A tryptophan juts from the target's N-terminal strand, one of a pair that marks a site formed by this strand and a neighbouring helix. The target is an archaeal NYN domain-containing protein, or possibly one domain of it, and the binder is a 94-residue minibinder. All structures and outcomes here are computed predictions, not experimental measurements.

Target sequence: MQWSWKKNKIEGENIPIKTSEEMFNEAMEKGKVVAKRNAERSKRIRELREQLNQIVTKSTFAGSQYDKESFAAQAQGLKRQIEALEATVD

Starting binder: SNSIIFVFVFVEDDDDDVLVFSIYLVVITDDGLYEYEFSFNYDEDDDIDDILDKIIEEVEEDIEDDELLEEIKEKVKKLLEKAKDSDDDNYVFN

Backbone model:
């Protein structure tokens, strides 16, 4: 299961003066943006994992040691990109 | 208490039939406004209580009021259960 979180605090003196209805509507719209961003991030991670699987397969069936090592280096690069996207942001 | 809780649960399809759950939680106290964004991929084998424990673990770092924490936990759980059974967005106004 992919899991990520982000949190933020606005100190009491900096909270905008708004009605409860205005705050609710703004929170809802911000939540929609967050949800879309999360779906796009999930899609990017899955695309990178598919590319990783393809490169690992090429490395496994490569005809030379030079090609095996080249594909393995590419696989490590993809793995680092996936790990960066999966990292929790504070 | 004087606290306000907004909880929103969104379910998005990321174009490959993978469901992405997003939780946007806003807690307004006398001390400040706290925002939380949580995201996870969900399937029917995942335990909602494990997800709730992870959420509360992060929130309790900032909010020490046990009664407020329990209220947050109950509201989030209710919406996650509703979202599991529905394709629509879920919203709670407090």
């Amino acid at each position: 299961m992919q899991w990520s979180w982000k949190k933020n605090k606005i100190e009491g003196e900096n909270i905008p003066i708004k009605t409860s209805e205005e705050m609710f509507n703004e929170a809802m719209e911000k939540g929609k943006v967050v949800a879309k961003r999360n779906a796009e991030r999930s899609k990017r991670i899955r695309e990178l994992r598919e590319q990783l699987n393809q490169i690992v397969t090429k490395s496994t069936f490569a005809g030379s040691q030079y090609d095996k090592e080249s594909f393995a280096a590419q696989a490590q690069g993809l793995k680092r990109q996936i790990e960066a996207l999966e990292a929790t942001v504070d | 208490s004087n606290s306000i809780i907004f909880v929103f649960v969104f379910v998005e399809d990321d174009d490959d039939d993978v469901l992405v759950f997003s939780i946007y939680l806003v807690v307004i106290t006398d001390d400040g406004l706290y925002e939380y964004e949580f995201s996870f991929n969900y399937d029917e084998d995942d335990d909602i209580d494990d997800i709730l424990d992870k959420i509360i673990e992060e929130v309790e770092e900032d909010i020490e009021d046990d009664e407020l924490l329990e209220e947050i936990k109950e509201k989030v759980k209710k919406l996650l259960e509703k979202a599991k059974d529905s394709d629509d967005d879920n919203y709670v106004f407090n």

The binder's third strand pairs with the target strand, while its first two strands lie against the target helix. Every mutation is in the binder, and each round builds on, and is compared with, the best design so far.

## Round 1

Should you expect D14A/K54E to boost binding? No, expect a steep decline. Binder Asp14 had hydrogen-bonded to target Ser42 and formed a salt bridge with target Arg46, while binder Lys54 lay against target Trp3. The mutant cannot be placed reliably. Losing the carboxylate is a plausible cause, though either mutation could be responsible.

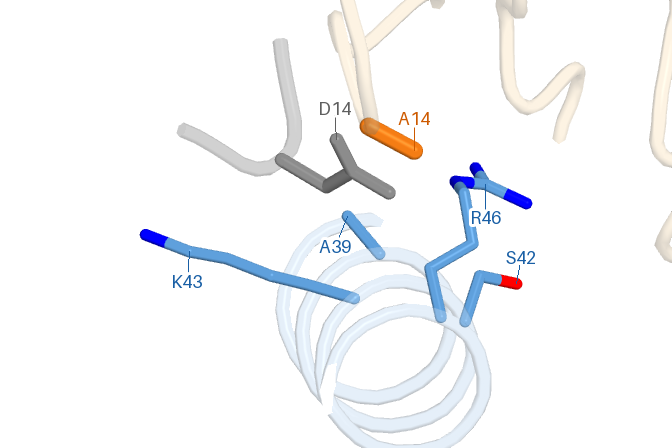
D14A near target Ser42 and Arg46, with the old side chain gray, the new one orange and target residues blue. Throughout, dashed lines are the polar contacts of just the one model drawn; a bond that most other predictions lack is treated as absent in the text.

## Round 2

Would Y36N/F93Q make a stronger or weaker binder? Weaker, by prediction. In the third strand, binder Asn36 still touches target Lys7, but the loop's Gln93 gives up target Phe24. Two aromatic rings go at once, so their costs cannot be separated.

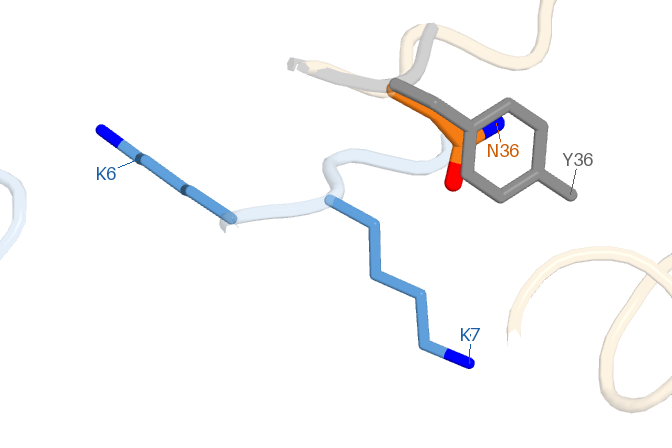
Y36N beside target Lys6 and Lys7.

## Round 3

True or false: F10L/S22A strengthens binding. False; predicted binding is far weaker. Binder Phe10 had covered target Gly31, Lys32 and Ala35, and binder Ser22 had hydrogen-bonded to target Asn38. No dependable complex emerges. Leucine may cover that flat patch poorly, and alanine has no hydroxyl to offer.

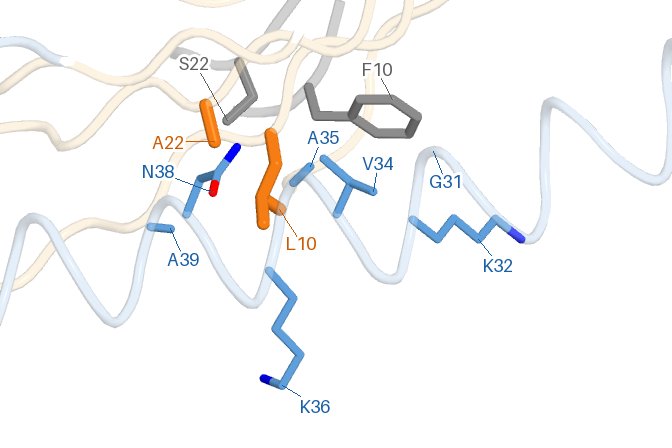
F10L/S22A near target Gly31, Lys32, Ala35 and Asn38.

## Round 4

Should Y91N/F93H be avoided? Not necessarily; it is modelled as neutral and is not kept. The binder's terminal loop lets go of target Met28 and only grazes target Phe24, suggesting that these peripheral contacts contribute little.

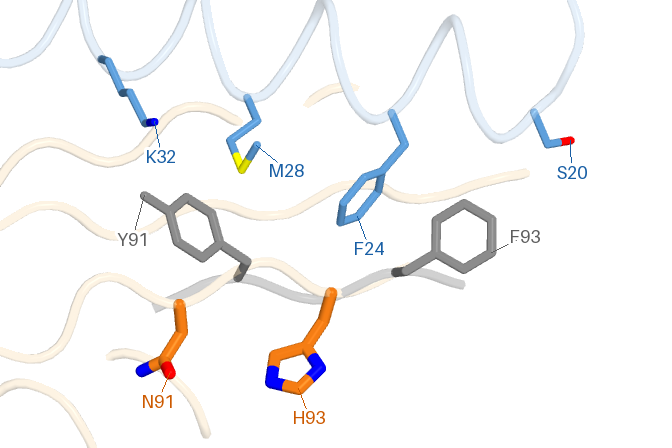
Y91N/F93H near target Phe24 and Met28.

## Round 5

Does V20S/S22Y leave binding unchanged? No, computed binding goes down, and the binder's placement becomes uncertain. In its second strand, Val20 had rested on target Asn38 and Ala39, and Ser22 on target Ala35. Serine at 20 removes nonpolar surface, while tyrosine at 22 may crowd the helix.

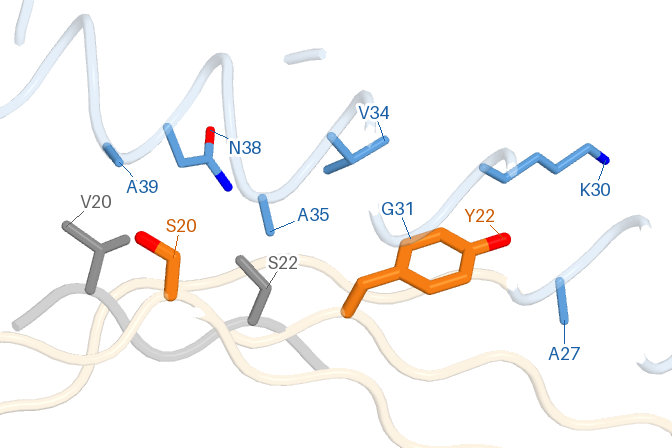
V20S/S22Y along the target helix, including Ala35, Asn38 and Ala39.

## Round 6

Does G32Y/E37D improve binding? No, the prediction is roughly neutral, so the starting design stays. Binder Tyr32 gains contact with target Lys9 and Glu11, though that lysine loses two polar partners. Binder Asp37 keeps the backbone bond to target Lys6 and trades a salt bridge with target Arg37 for a hydrogen bond to target Asn38. Gains and losses may cancel.

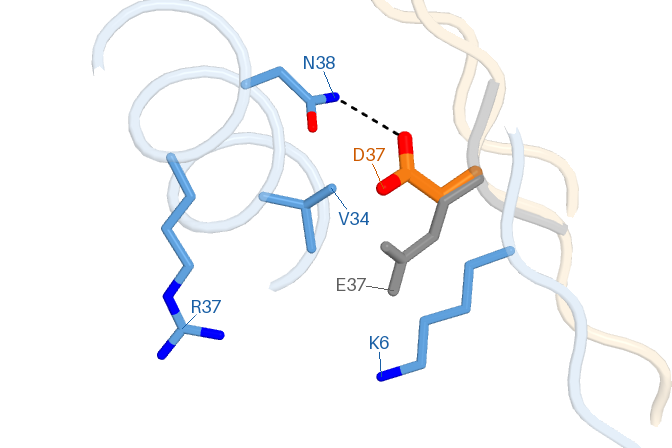
E37D among target Lys6, Val34, Arg37 and Asn38.

## Round 7

Should you expect Y24W/V92E to boost binding? No, a large drop is predicted, with no trustworthy binding arrangement. Binder Tyr24 had fitted against target Ala27, Lys30 and Gly31, where tryptophan may be too bulky. Alternatively, the loop may not tolerate a charge where its Val92 brushed target Phe24.

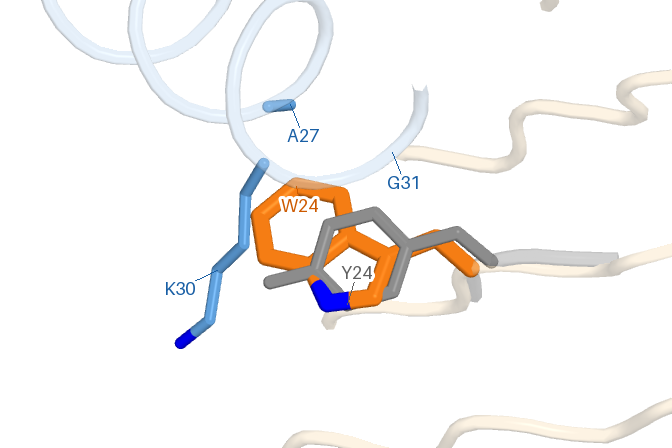
Y24W beside target Ala27, Lys30 and Gly31.

## Round 8

With D43K/F93K, would you call the binder stronger or weaker? Stronger, as modelled, and both mutations are carried forward. Binder Lys93 still lies against target Phe24, presumably through its hydrocarbon stem, while position 43 has no lasting target contact before or after. Contacts shift around target Ser42 and Arg46, but they do not clearly explain the gain.

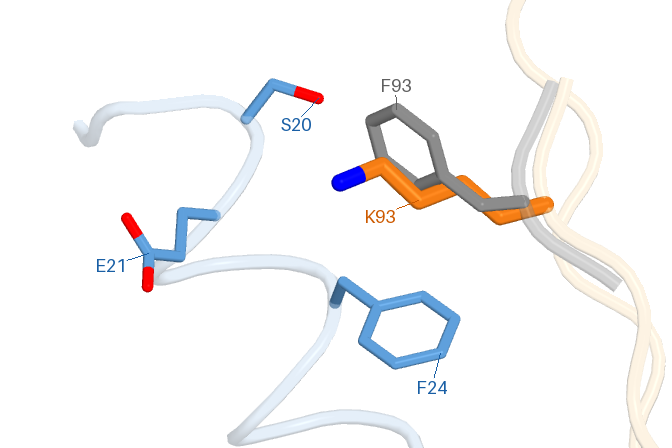
F93K near target Ser20, Glu21 and Phe24.

## Round 9

True or false: I4M/E12L strengthens binding. True, predicted binding improves, and both are kept. In the binder's first strand, Met4 settles against target Met23, which isoleucine hardly reached. Binder Leu12 covers target Ala35 as well as Ala39. Both mutations put nonpolar surface against nonpolar partners, and either may account for the gain.

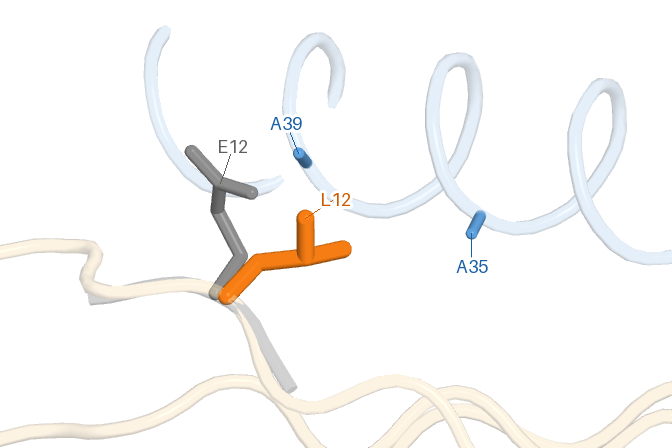
E12L beside target Ala35 and Ala39.

## Round 10

Should F8Y/L33M be avoided? Yes, computed binding drops sharply. Binder Phe8 had nestled among target Phe24, Ala27 and Met28; tyrosine instead meets target Gly31, and neighbouring binder rings lose contacts. Binder Met33 retains target Ile10 and Ile15. A hydroxyl unsuited to a greasy patch is the likelier cause, though it is not tested alone.

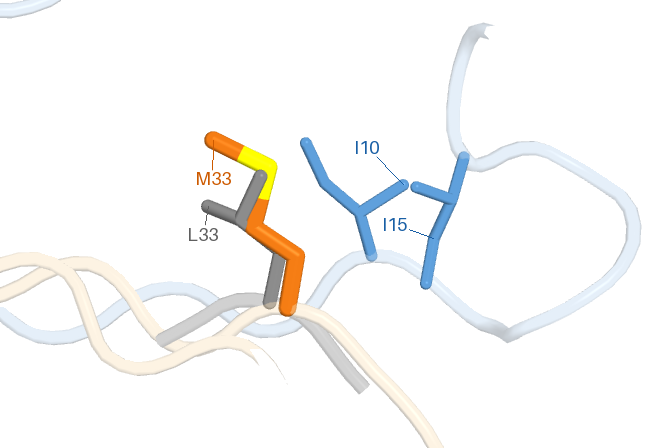
L33M beside target Ile10 and Ile15.

## Round 11

Does V20L/E58R leave binding unchanged? No, predicted binding goes up, making this the best design so far. Binder Leu20 reaches target Asn38 and Ala39, whereas valine by now only skimmed the helix; binder Leu12 loses its contacts. On the binder's helix, Arg58 stays against target Trp5 but forfeits the salt bridge to target Lys7. Better filling by leucine may help, as may arginine's charge beside an aromatic ring.

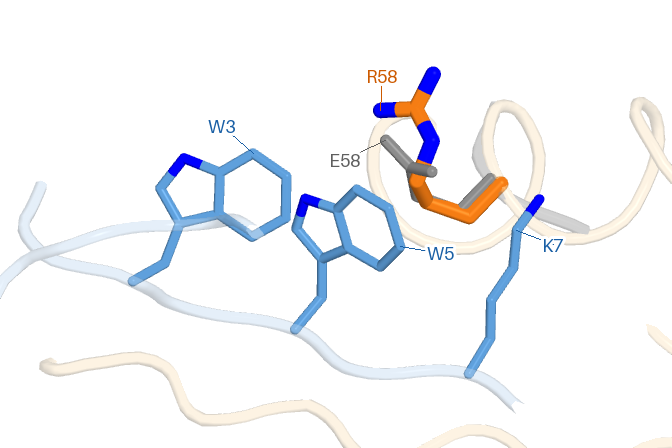
E58R near target Trp3, Trp5 and Lys7.

## Round 12

Does E37Y/E61D improve binding? No, modelled binding worsens. Binder Asp61 preserves the salt bridge to target Lys7, while binder Tyr37 loses the one to target Arg37. Aspartate lost that bridge too without evident harm, so tyrosine's bulk, or binder Asn41 losing contacts with target Gln2, may matter more.

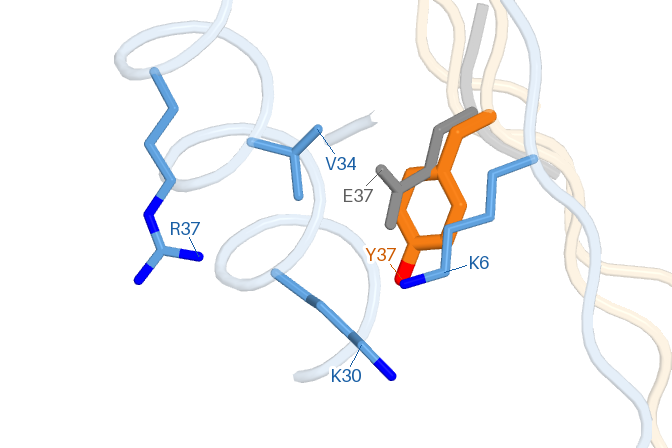
E37Y among target Lys6, Lys30, Val34 and Arg37.

## Round 13

Should you expect L33M/E35K to boost binding? No, expect a severe decline, with no settled placement on the target. Binder Glu35 had bonded to target Asn8 and paired with target Lys30, which a lysine would probably repel. However, L33M, beside target Ile10 and Ile15, has now appeared in two large losses and cannot be cleared.

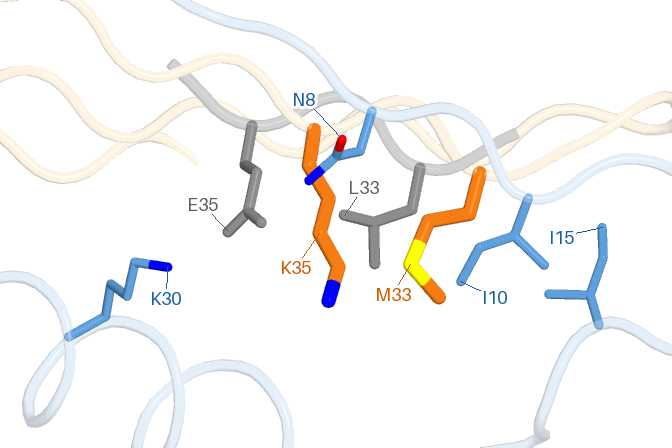
L33M/E35K near target Asn8, Ile10, Ile15 and Lys30.

## Round 14

Would S22F/R58I give a stronger or weaker binder? Much weaker, by prediction. Binder Ile58 still touches target Trp5. Binder Phe22 loses serine's hydrogen bond to target Asn38 and lands on target Lys30, Gly31 and Val34, while binder Glu35 ends up near the like-charged target Glu26. The ring seems to force a shifted fit.

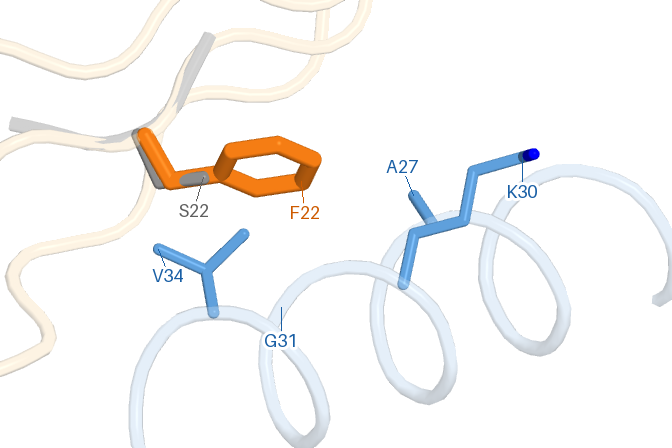
S22F near target Lys30, Gly31 and Val34, with the old binder laid onto the new pose.

## Round 15

True or false: F10M/F40Q strengthens binding. False; computed binding weakens. Binder Met10 keeps target Ala35 but not Gly31 or Lys32. Binder Gln40 retains target Trp3 and bonds to the backbone of target Gln2, but releases target Met1. The new bond apparently cannot replace the broad coverage of the rings.

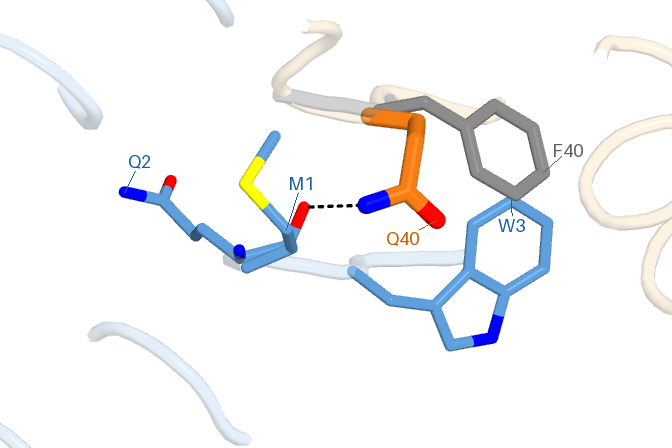
F40Q beside target Met1, Gln2 and Trp3.

## Round 16

Should L20I/D46E be avoided? Yes, predicted binding falls a long way. Binder Glu46 touches target Met1 as aspartate did, but binder Ile20 leaves target Asn38 and Ala39 for Ser42. Isoleucine, like valine, branches next to the backbone, a shape that may suit this spot less well than leucine's.

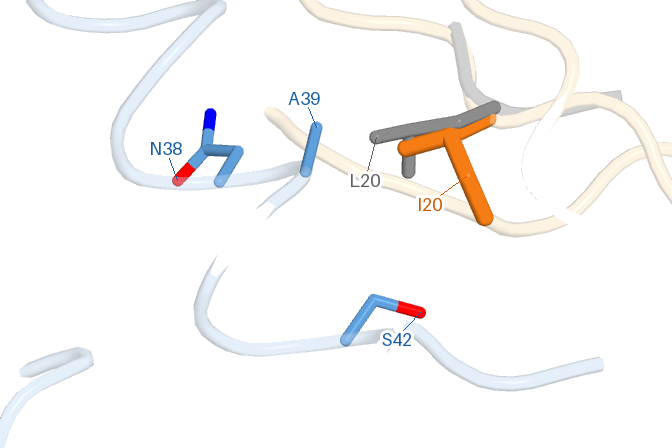
L20I near target Asn38, Ala39 and Ser42.

## Round 17

Does D15Q/E35D leave binding unchanged? Yes, essentially, in the model, and neither is kept. Binder Gln15 still rests on target Arg46. Binder Asp35 loses side-chain contact with target Asn8 but keeps their backbone bond and the salt bridge to target Lys30. Charge appears to matter more than length here.

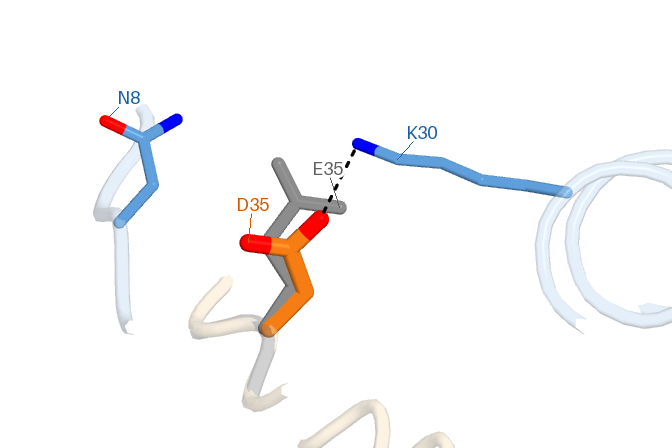
E35D beside target Asn8 and Lys30.

## Round 18

Does D15N/F38L improve binding? No, it is predicted to make binding worse. Binder Asn15 scarcely reaches target Arg46, and binder Leu38 still meets target Trp5, though without an aromatic face. Either change may cost more than the new contacts around the target's tryptophans return.

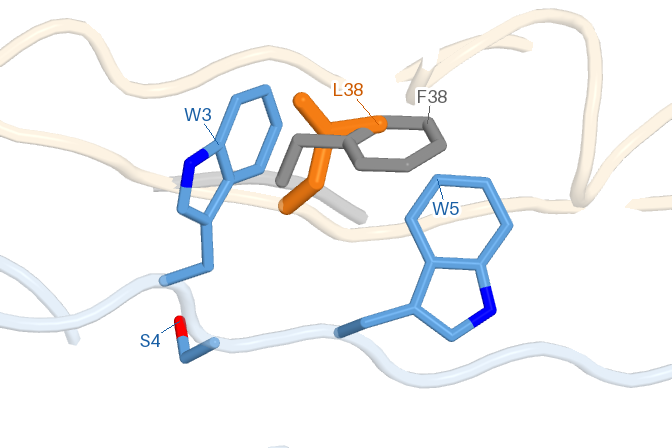
F38L near target Trp3, Ser4 and Trp5.

## What this target wants

The overall best design comes from round 11. It carries I4M/E12L/V20L/D43K/E58R/F93K and is predicted to bind far better than the start, with a confidently modelled interface.

Final binder: SNSMIFVFVFVLDDDDDVLLFSIYLVVITDDGLYEYEFSFNYKEDDDIDDILDKIIERVEEDIEDDELLEEIKEKVKKLLEKAKDSDDDNYVKN

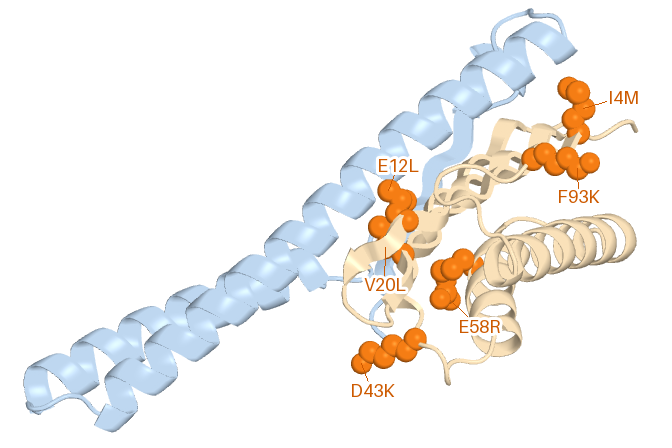
The final complex, with the target pale blue, the binder pale orange and side chains that differ from the start as orange spheres.

The predictions favor a binder whose third strand pairs backbone to backbone with the target strand while its sheet covers the target helix. Since mutations came in pairs, individual preferences are inferences.

Against the helix, they favor binder Phe8, Phe10 and Tyr24 over the flat, largely nonpolar surface, a small polar Ser22, and leucine at 20, with Met4 reaching target Met23. Along the strand, they favor keeping binder Leu33, with binder Phe38 and Phe40 by the target's tryptophans. Acidic side chains at binder positions 14 and 35 complement target Arg46 and Lys30. Loop positions 91 and 93 appear more forgiving.

The predictions argue against extra bulk at binder positions 22, 24 and 37, a hydroxyl at 8, isoleucine or serine at 20, a positive charge at 35, and removing the acid at 14 or the rings at 10, 36, 38 and 40.